# Designing a minibinder against a tetratricopeptide repeat protein

The target is a tetratricopeptide repeat protein from Roseburia inulinivorans.

Target sequence: MKLLDLPLAEKNMLSALDFAEKSNDLISIGCAYRGLGEILKSSDKAEDAAVYFEKAITAFQKAGDTYGVEEVKELMSK

Starting binder: SLKEEILKEVEEVGKEYGLSDEEIKQAKEYIVEAFKESEDGDPISVYAYLLRGARFSLKIRLAFAEVFAELFN

Predicted structure:
Amino acid sequence: MKLLDLPLAEKNMLSALDFAEKSNDLISIGCAYRGLGEILKSSDKAEDAAVYFEKAITAFQKAGDTYGVEEVKELMSK
Amino acid sequence: SLKEEILKEVEEVGKEYGLSDEEIKQAKEYIVEAFKESEDGDPISVYAYLLRGARFSLKIRLAFAEVFAELFN
């Protein structure tokens, strides 16, 4: 299953983030950062994952998406 | 067309990521909706809508990420 190929997942989600940033859509940016955090957490890279989760929170906060913020905080608490 | 290429690739890539038939159908619905919402089918706008649409499914977002990587890389 390709979910076990975590380096590829990270590379592809970084490309997704690039698309999202070019769109200036804060919710899509938040979703891409959350995806990166989720991938890195699955890779046992909690410090790196936390950096992306914080960026996701910032994007969701700017969008006024309180559900997105709380969802990320739940992922960070495990 | 770009829409048709994405629809074709998401089925193949989705199976590789272990998406069920129902999840693949949902992913295709996100693609159709994204093209309705974007101006002129611009890939940047389309992908933004896809990321928002599939916000609750990491597997679907990963499938989209690979499809776009294959088509634009």

Every structure and binding effect described here is a computer prediction, not a measurement.

## Helix 4 and helix 1

Round 1 substitutes R61->E in the binder. Predicted binding by this variant surpasses that of the parent, meaning the best design so far, and E61 is carried forward. In helix 4, R61 forms a salt bridge with target E38 and a hydrogen bond to the backbone of target C31, but it also lies near the positive charge of target R34. Glutamate reverses the arrangement: it pairs with R34, rests against target M13 and now has E38 as its like-charged neighbor. Either side chain meets one attraction and one repulsion, so a reasonable inference is that moving positive charge away from R34 is worth more than the bridge to E38.

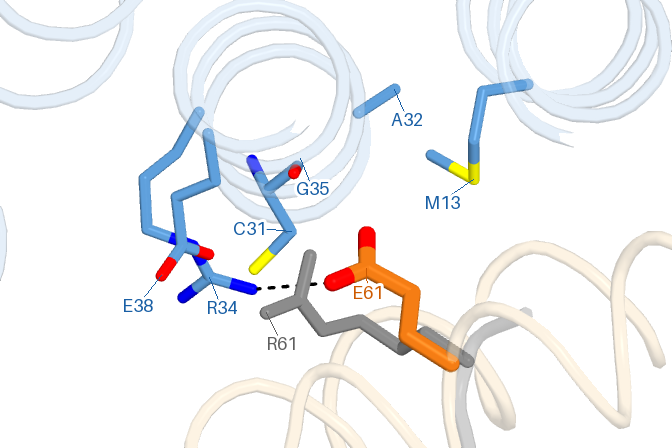
Binder R61->E near target M13, C31, R34 and E38, with the old side chain in gray, the new one in orange and target residues in blue. Each close-up shows one of several predicted models, with close polar atoms joined by dashes; the text counts only contacts that most of the models share.

Round 2 combines Y17->Q in helix 1 with S45->N in helix 3. Here the pair raises predicted binding, and both substitutions join the parent. Binder Y17 only grazes target N12, and the smaller glutamine only grazes target K2. Binder S45 has no consistent partner, while asparagine just reaches target S23. Binder E16 also loses its contact with target K2. These marginal contacts do not explain the gain, and neither substitution can be credited alone.

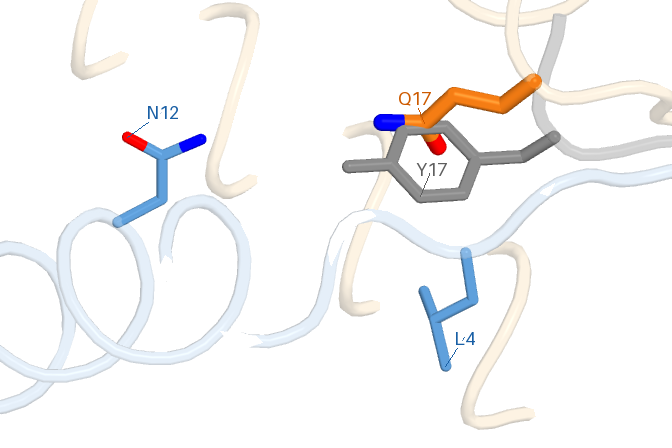
Binder Y17->Q with target L4 and N12.

## Helices 3 and 4 along the target's N-terminal region

Round 3 makes Y47->L and K59->E. The calculation suggests that together they greatly loosen binding, so the parent stays. In the parent, Y47 of helix 3 lies against target A16 and F19, a hydrophobic surface suited to its ring, while K59 of helix 4 has no lasting contact. The variant cannot be placed reliably on the target, so its contacts are unknown.

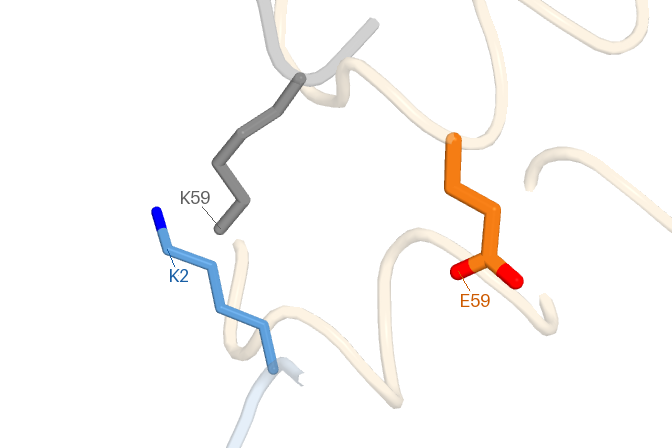
Binder K59->E near target K2, with the variant overlaid on the parent's pose.

Round 4 tests K59->E alone. Its predicted binding trails that of the parent, and it is dropped. Glutamate touches target M1 where lysine has no steady partner, so lost contacts cannot account for the decline. The penalty is smaller than in round 3, which suggests that Y47->L adds to the damage in that combination.

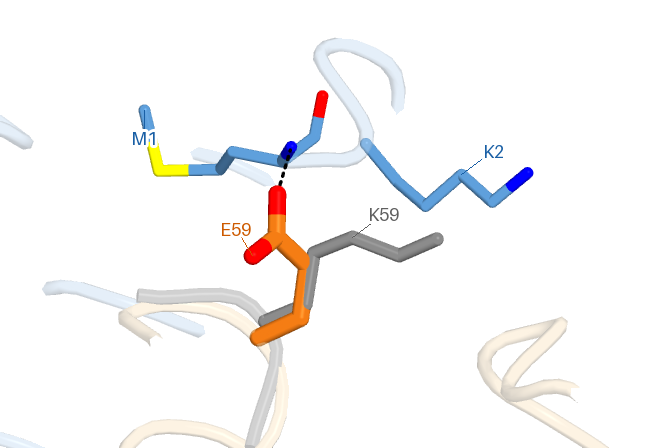
Binder K59->E beside target M1 and K2.

Round 5 makes I44->S in helix 3. Here the substitution sharply lowers predicted binding and is not kept. Isoleucine sits against target K22 and S23, whereas serine reaches only K22. Farther away, binder L62 loses contact with target A9. In this parent, shrinking the side chain may alter how the whole binder is seated as well as removing local packing.

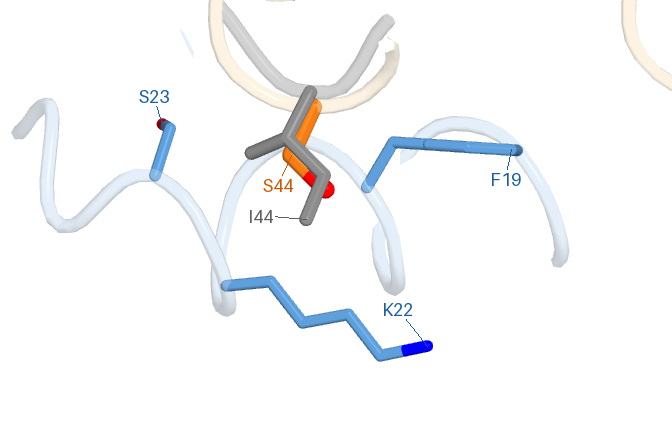
Binder I44->S with target F19, K22 and S23.

Round 6 makes E66->N in helix 4. The modeled complex suggests much looser binding, and the parent stands. Glutamate only brushes target L8 and N12, while asparagine forms a hydrogen bond with N12. Elsewhere, binder R55 comes close to the like charge of target R34. That repulsion, or the loss of a negative charge, may outweigh the new bond. Exposed hydrogen bonds often add little because they replace bonds to water.

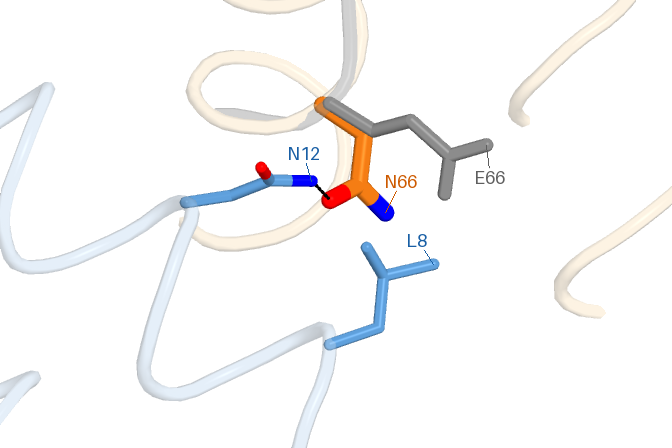
Binder E66->N with target L8 and N12.

Round 7 pairs R52->N with K59->Y. Computed binding falls short of the parent's, so neither is retained. In helix 3, R52 makes a salt bridge with target D25 and leans on target I27. Asparagine keeps the I27 contact and hydrogen bonds to target D25 and S28, but it has no charge to offer. Binder Y59 lies against target M1 and bonds to its backbone. The lost salt bridge is a plausible cause, although the tyrosine's effect cannot be separated from it.

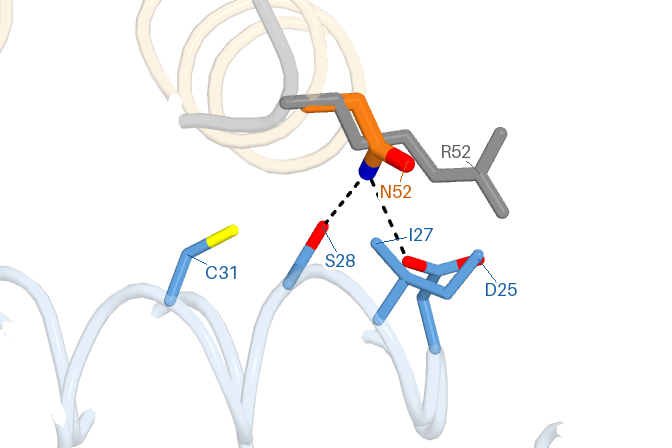
Binder R52->N among target D25, I27, S28 and C31.

Round 8 makes E66->T. Here threonine lowers predicted binding, and E66 stays. Like asparagine, it replaces glancing contacts at target L8 and N12 with a hydrogen bond to N12. Along the same helix, binder L58 gains target G35 while binder L62 loses target I39. Two short, neutral residues now make this bond and both do worse, suggesting that glutamate's charge or its greater preference for helices matters more.

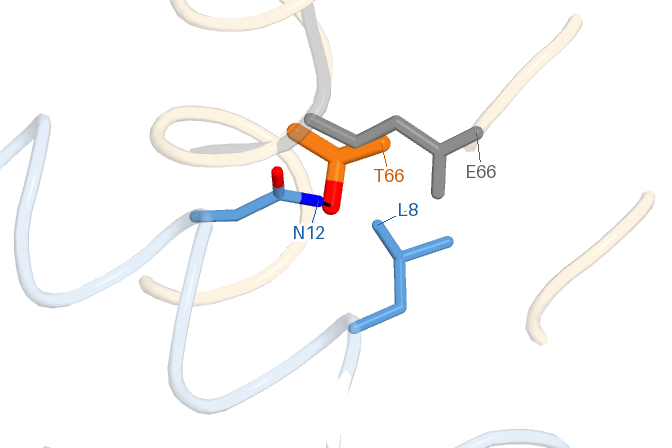
Binder E66->T with target L8 and N12.

## The central faces of helices 3 and 4

Round 9 combines A48->L, L51->D and R55->K. Modeling points to far looser binding, and all three are discarded. In the parent, A48 makes a backbone hydrogen bond with target S28, and L51 packs against the same residue. Binder R55, in the loop after helix 3, makes a backbone hydrogen bond with target R34 and a salt bridge with target D65. No dependable bound arrangement emerges for the variant. Crowding at 48, a charge at a packing position and lysine's shorter reach are all possible causes.

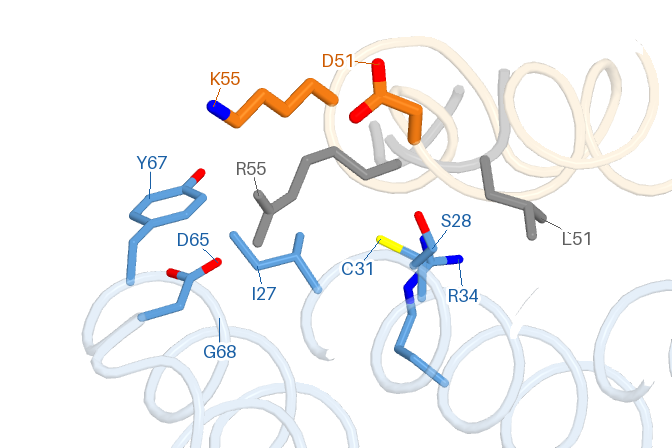
Binder R55->K and L51->D near target S28, C31, R34, D65 and Y67, with the variant overlaid on the parent's pose.

Round 10 changes helix 4 with L58->N, A65->Q and F68->W. Predicted binding lags far behind that of the parent, which is kept. Binder L58 rests on target E38, and asparagine adds a hydrogen bond to that contact. Binder A65 fits against target N12 and M13, while glutamine keeps M13 and reaches the backbone of target A32. Tryptophan, like phenylalanine, meets target F19.

The neighbors rearrange too. Binder L62 loses target A9 and M13, binder E61 moves from target M13 to C31, and helix 3 gains contacts with target F19 and A20. Added bulk may displace helix 4 from its hydrophobic seat, but no single substitution is isolated.

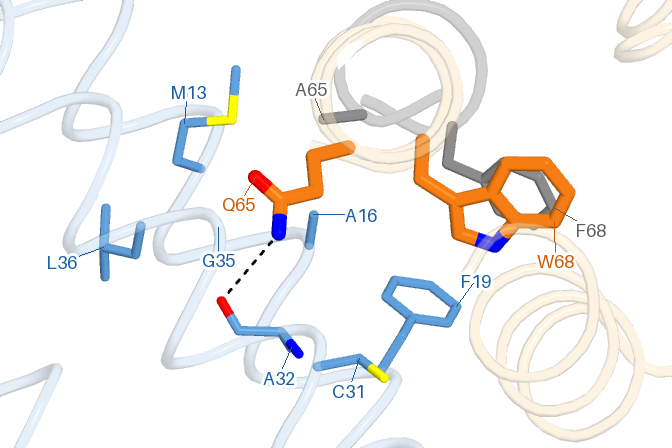
Binder A65->Q and F68->W with target residues including M13, A16, F19 and A32.

Round 11 makes E16->K and R52->K. Here the pair raises predicted binding and gives a new parent. In helix 1, E16 has no regular partner, and lysine just brushes target L4. At position 52, lysine preserves arginine's salt bridge with target D25 and its contact with target I27, and adds packing against target D25 and S28. Binder L62 also gains target L3. A flexible cation may fit this acidic site more closely, though K16 could share the credit.

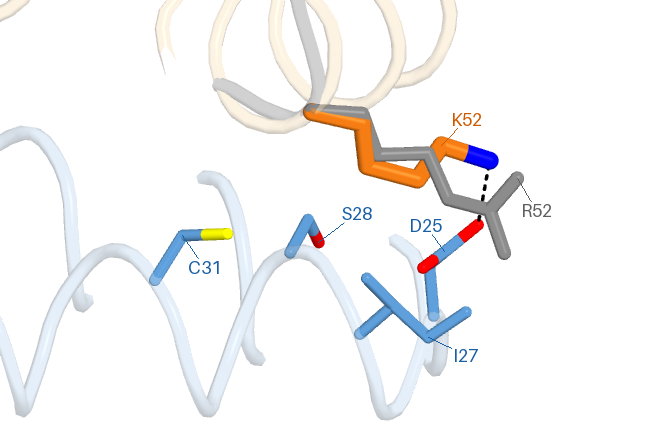
Binder R52->K among target D25, I27, S28 and C31.

Round 12 applies I44->S and K59->E together. The modeled complex suggests a large loss of binding, so the parent is unchanged. Serine retains isoleucine's contacts with target K22 and S23 this time. Binder K59 touches target M1 in this parent, and glutamate finds no stable partner. New contacts appear from binder P43, A48 and L58, but binder E61 and A65 both lose target M13, and binder F68 loses target F19. Helix 4 seems to give up part of its hydrophobic footing.

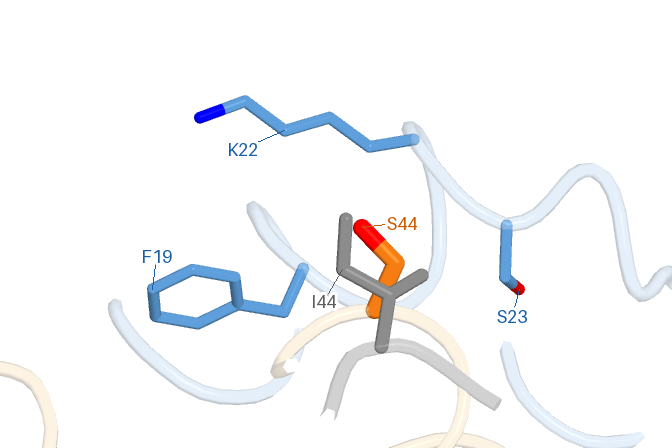
Binder I44->S beside target F19, K22 and S23.

Round 13 tests K59->E alone on the same parent. Predicted binding trails the parent's by a wide margin, and K59 stays. The side chain's contact moves from target M1 to K2. Despite some new packing elsewhere, helix 4 loses the same contacts with target M13 and F19 as in round 12. K59->E is therefore enough to produce that pattern, perhaps because reversing the charge shifts the helix.

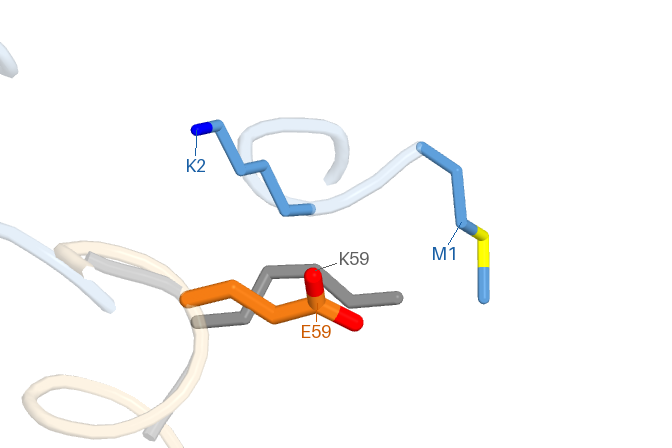
Binder K59->E with target M1 and K2.

Round 14 combines K52->E, L58->H and F68->M. Here the set steeply lowers predicted binding and is rejected. In the parent, K52 pairs with target D25, L58 nestles among target M1, L3 and E38, and F68 meets target F19. The variant's position on the target is too uncertain to give contacts. Glutamate would be expected to repel D25, while the other changes put a polar ring in place of a leucine and remove an aromatic pairing. Any of these may contribute.

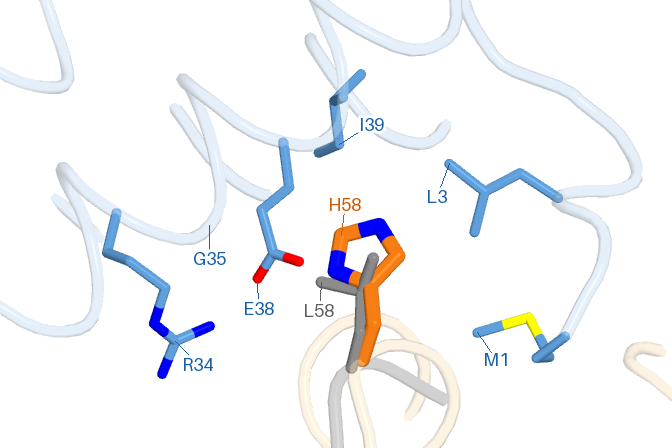
Binder L58->H near target M1, L3, E38 and I39, with the variant overlaid on the parent's pose.

## The connecting loop and its flanking helices

Round 15 combines I44->S, Y47->L and F56->D. The modeled complex suggests tighter binding, and all three are carried forward. Binder S44 keeps isoleucine's contacts with target K22 and S23 and adds target F19. Binder L47 covers target A16 and F19, as tyrosine does. In the loop, F56 has no settled contact, whereas aspartate hydrogen bonds to target Y67 despite the nearby negative charge of target E71. Binder R55 gains packing against Y67 and binder E66 against target N12, while binder L51, E61 and L62 lose target S28, M13 and I39, respectively.

Both helix 3 substitutions appear in earlier losing variants, so context matters. Replacing an unengaged hydrophobic ring with a polar contact may compensate for them, or the two smaller side chains may fit better together. This round cannot distinguish those explanations.

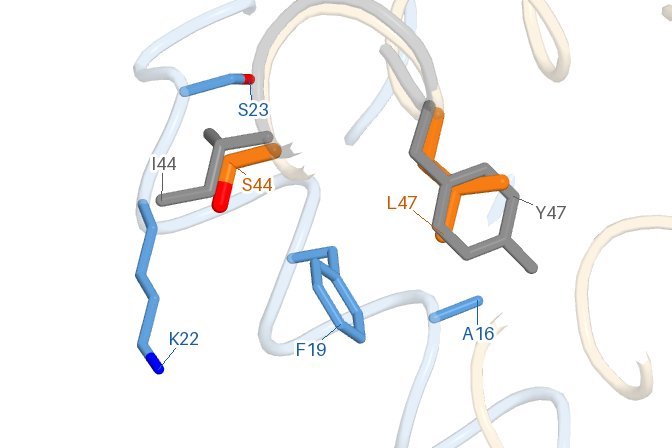
Binder I44->S and Y47->L with target A16, F19, K22 and S23.

Round 16 makes D56->N, L58->A and E61->H. Predicted binding falls far below that of the parent, which stays. In the parent, D56 bonds to target Y67, L58 lies against target M1, L3 and E38, and E61 pairs with target R34. The variant yields no trustworthy complex. It removes two negative charges and most of a packing side chain at once, and either kind of loss could matter.

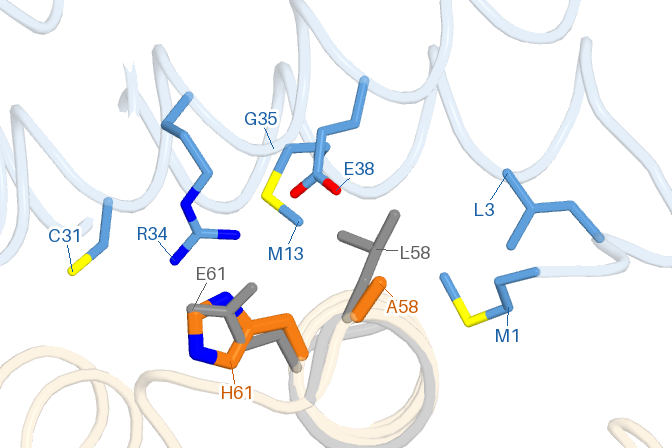
Binder E61->H and L58->A near target M1, L3, R34 and E38, with the variant overlaid on the parent's pose.

Round 17 pairs K16->I with E61->T. Here the substitutions keep predicted binding about steady, and the parent is retained. Isoleucine loses lysine's faint contact with target L4. Threonine gives up the salt bridge with target R34 and rests on target M13. Binder D56 now pairs with R34, although binder R55 also approaches that positive charge. Binder L62 regains target I39, and binder E66 loses its packing against target N12. Glutamate at 61 thus appears replaceable, possibly because another acidic residue can serve R34.

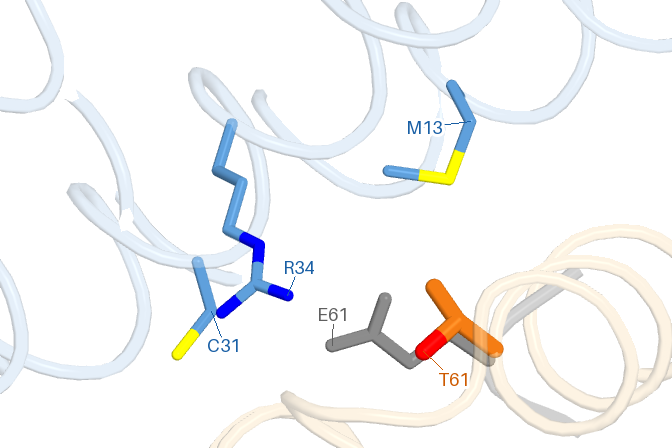
Binder E61->T with target M13, C31 and R34.

## The interface as a whole

The best design comes from round 15 and is predicted to bind far better than the starting binder. It carries E16->K, Y17->Q, I44->S, S45->N, Y47->L, R52->K, F56->D and R61->E.

Final binder: SLKEEILKEVEEVGKKQGLSDEEIKQAKEYIVEAFKESEDGDPSNVLAYLLKGARDSLKIELAFAEVFAELFN

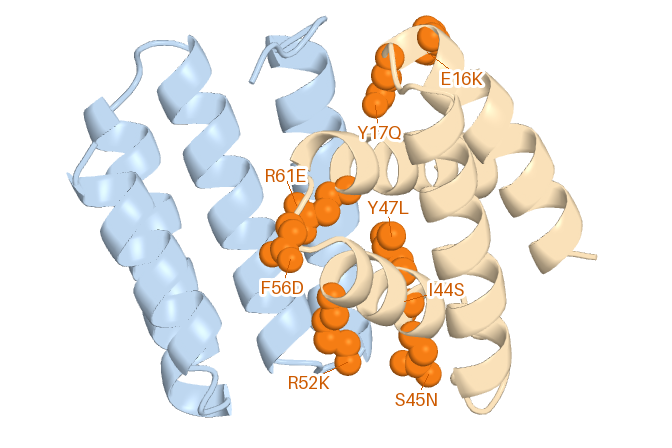
The final complex, with the target in pale blue, the binder in pale orange and side chains that differ from the start as orange spheres.

The predictions favor a binder with a hydrophobic face on helices 3 and 4. Leucines at binder positions 58 and 62 together cover target M1, L3, A9 and M13, with a small alanine at 65 beside target N12. Binder L47, F68 and F72 gather around target F19.

Around this face, the predictions favor complementary charges: a cation at binder position 52 for target D25, arginine at 55 for target D65, and an acidic residue within reach of target R34, supplied from 61 or possibly 56. Aspartate at 56 also offers a hydrogen bond to target Y67. Binder K59 and E66 are worth keeping despite their modest contacts.

The predictions disfavor arginine at binder position 61, glutamate at 59, and asparagine or threonine at 66. Serine at 44 is favored only in the company of L47 and D56. Combined substitutions also argue, less directly, against removing the positive charge at 52, replacing L58, placing a charge at 51, or enlarging 48 and 65. Across these models, a new hydrogen bond seldom makes up for a lost charge or disturbed hydrophobic packing.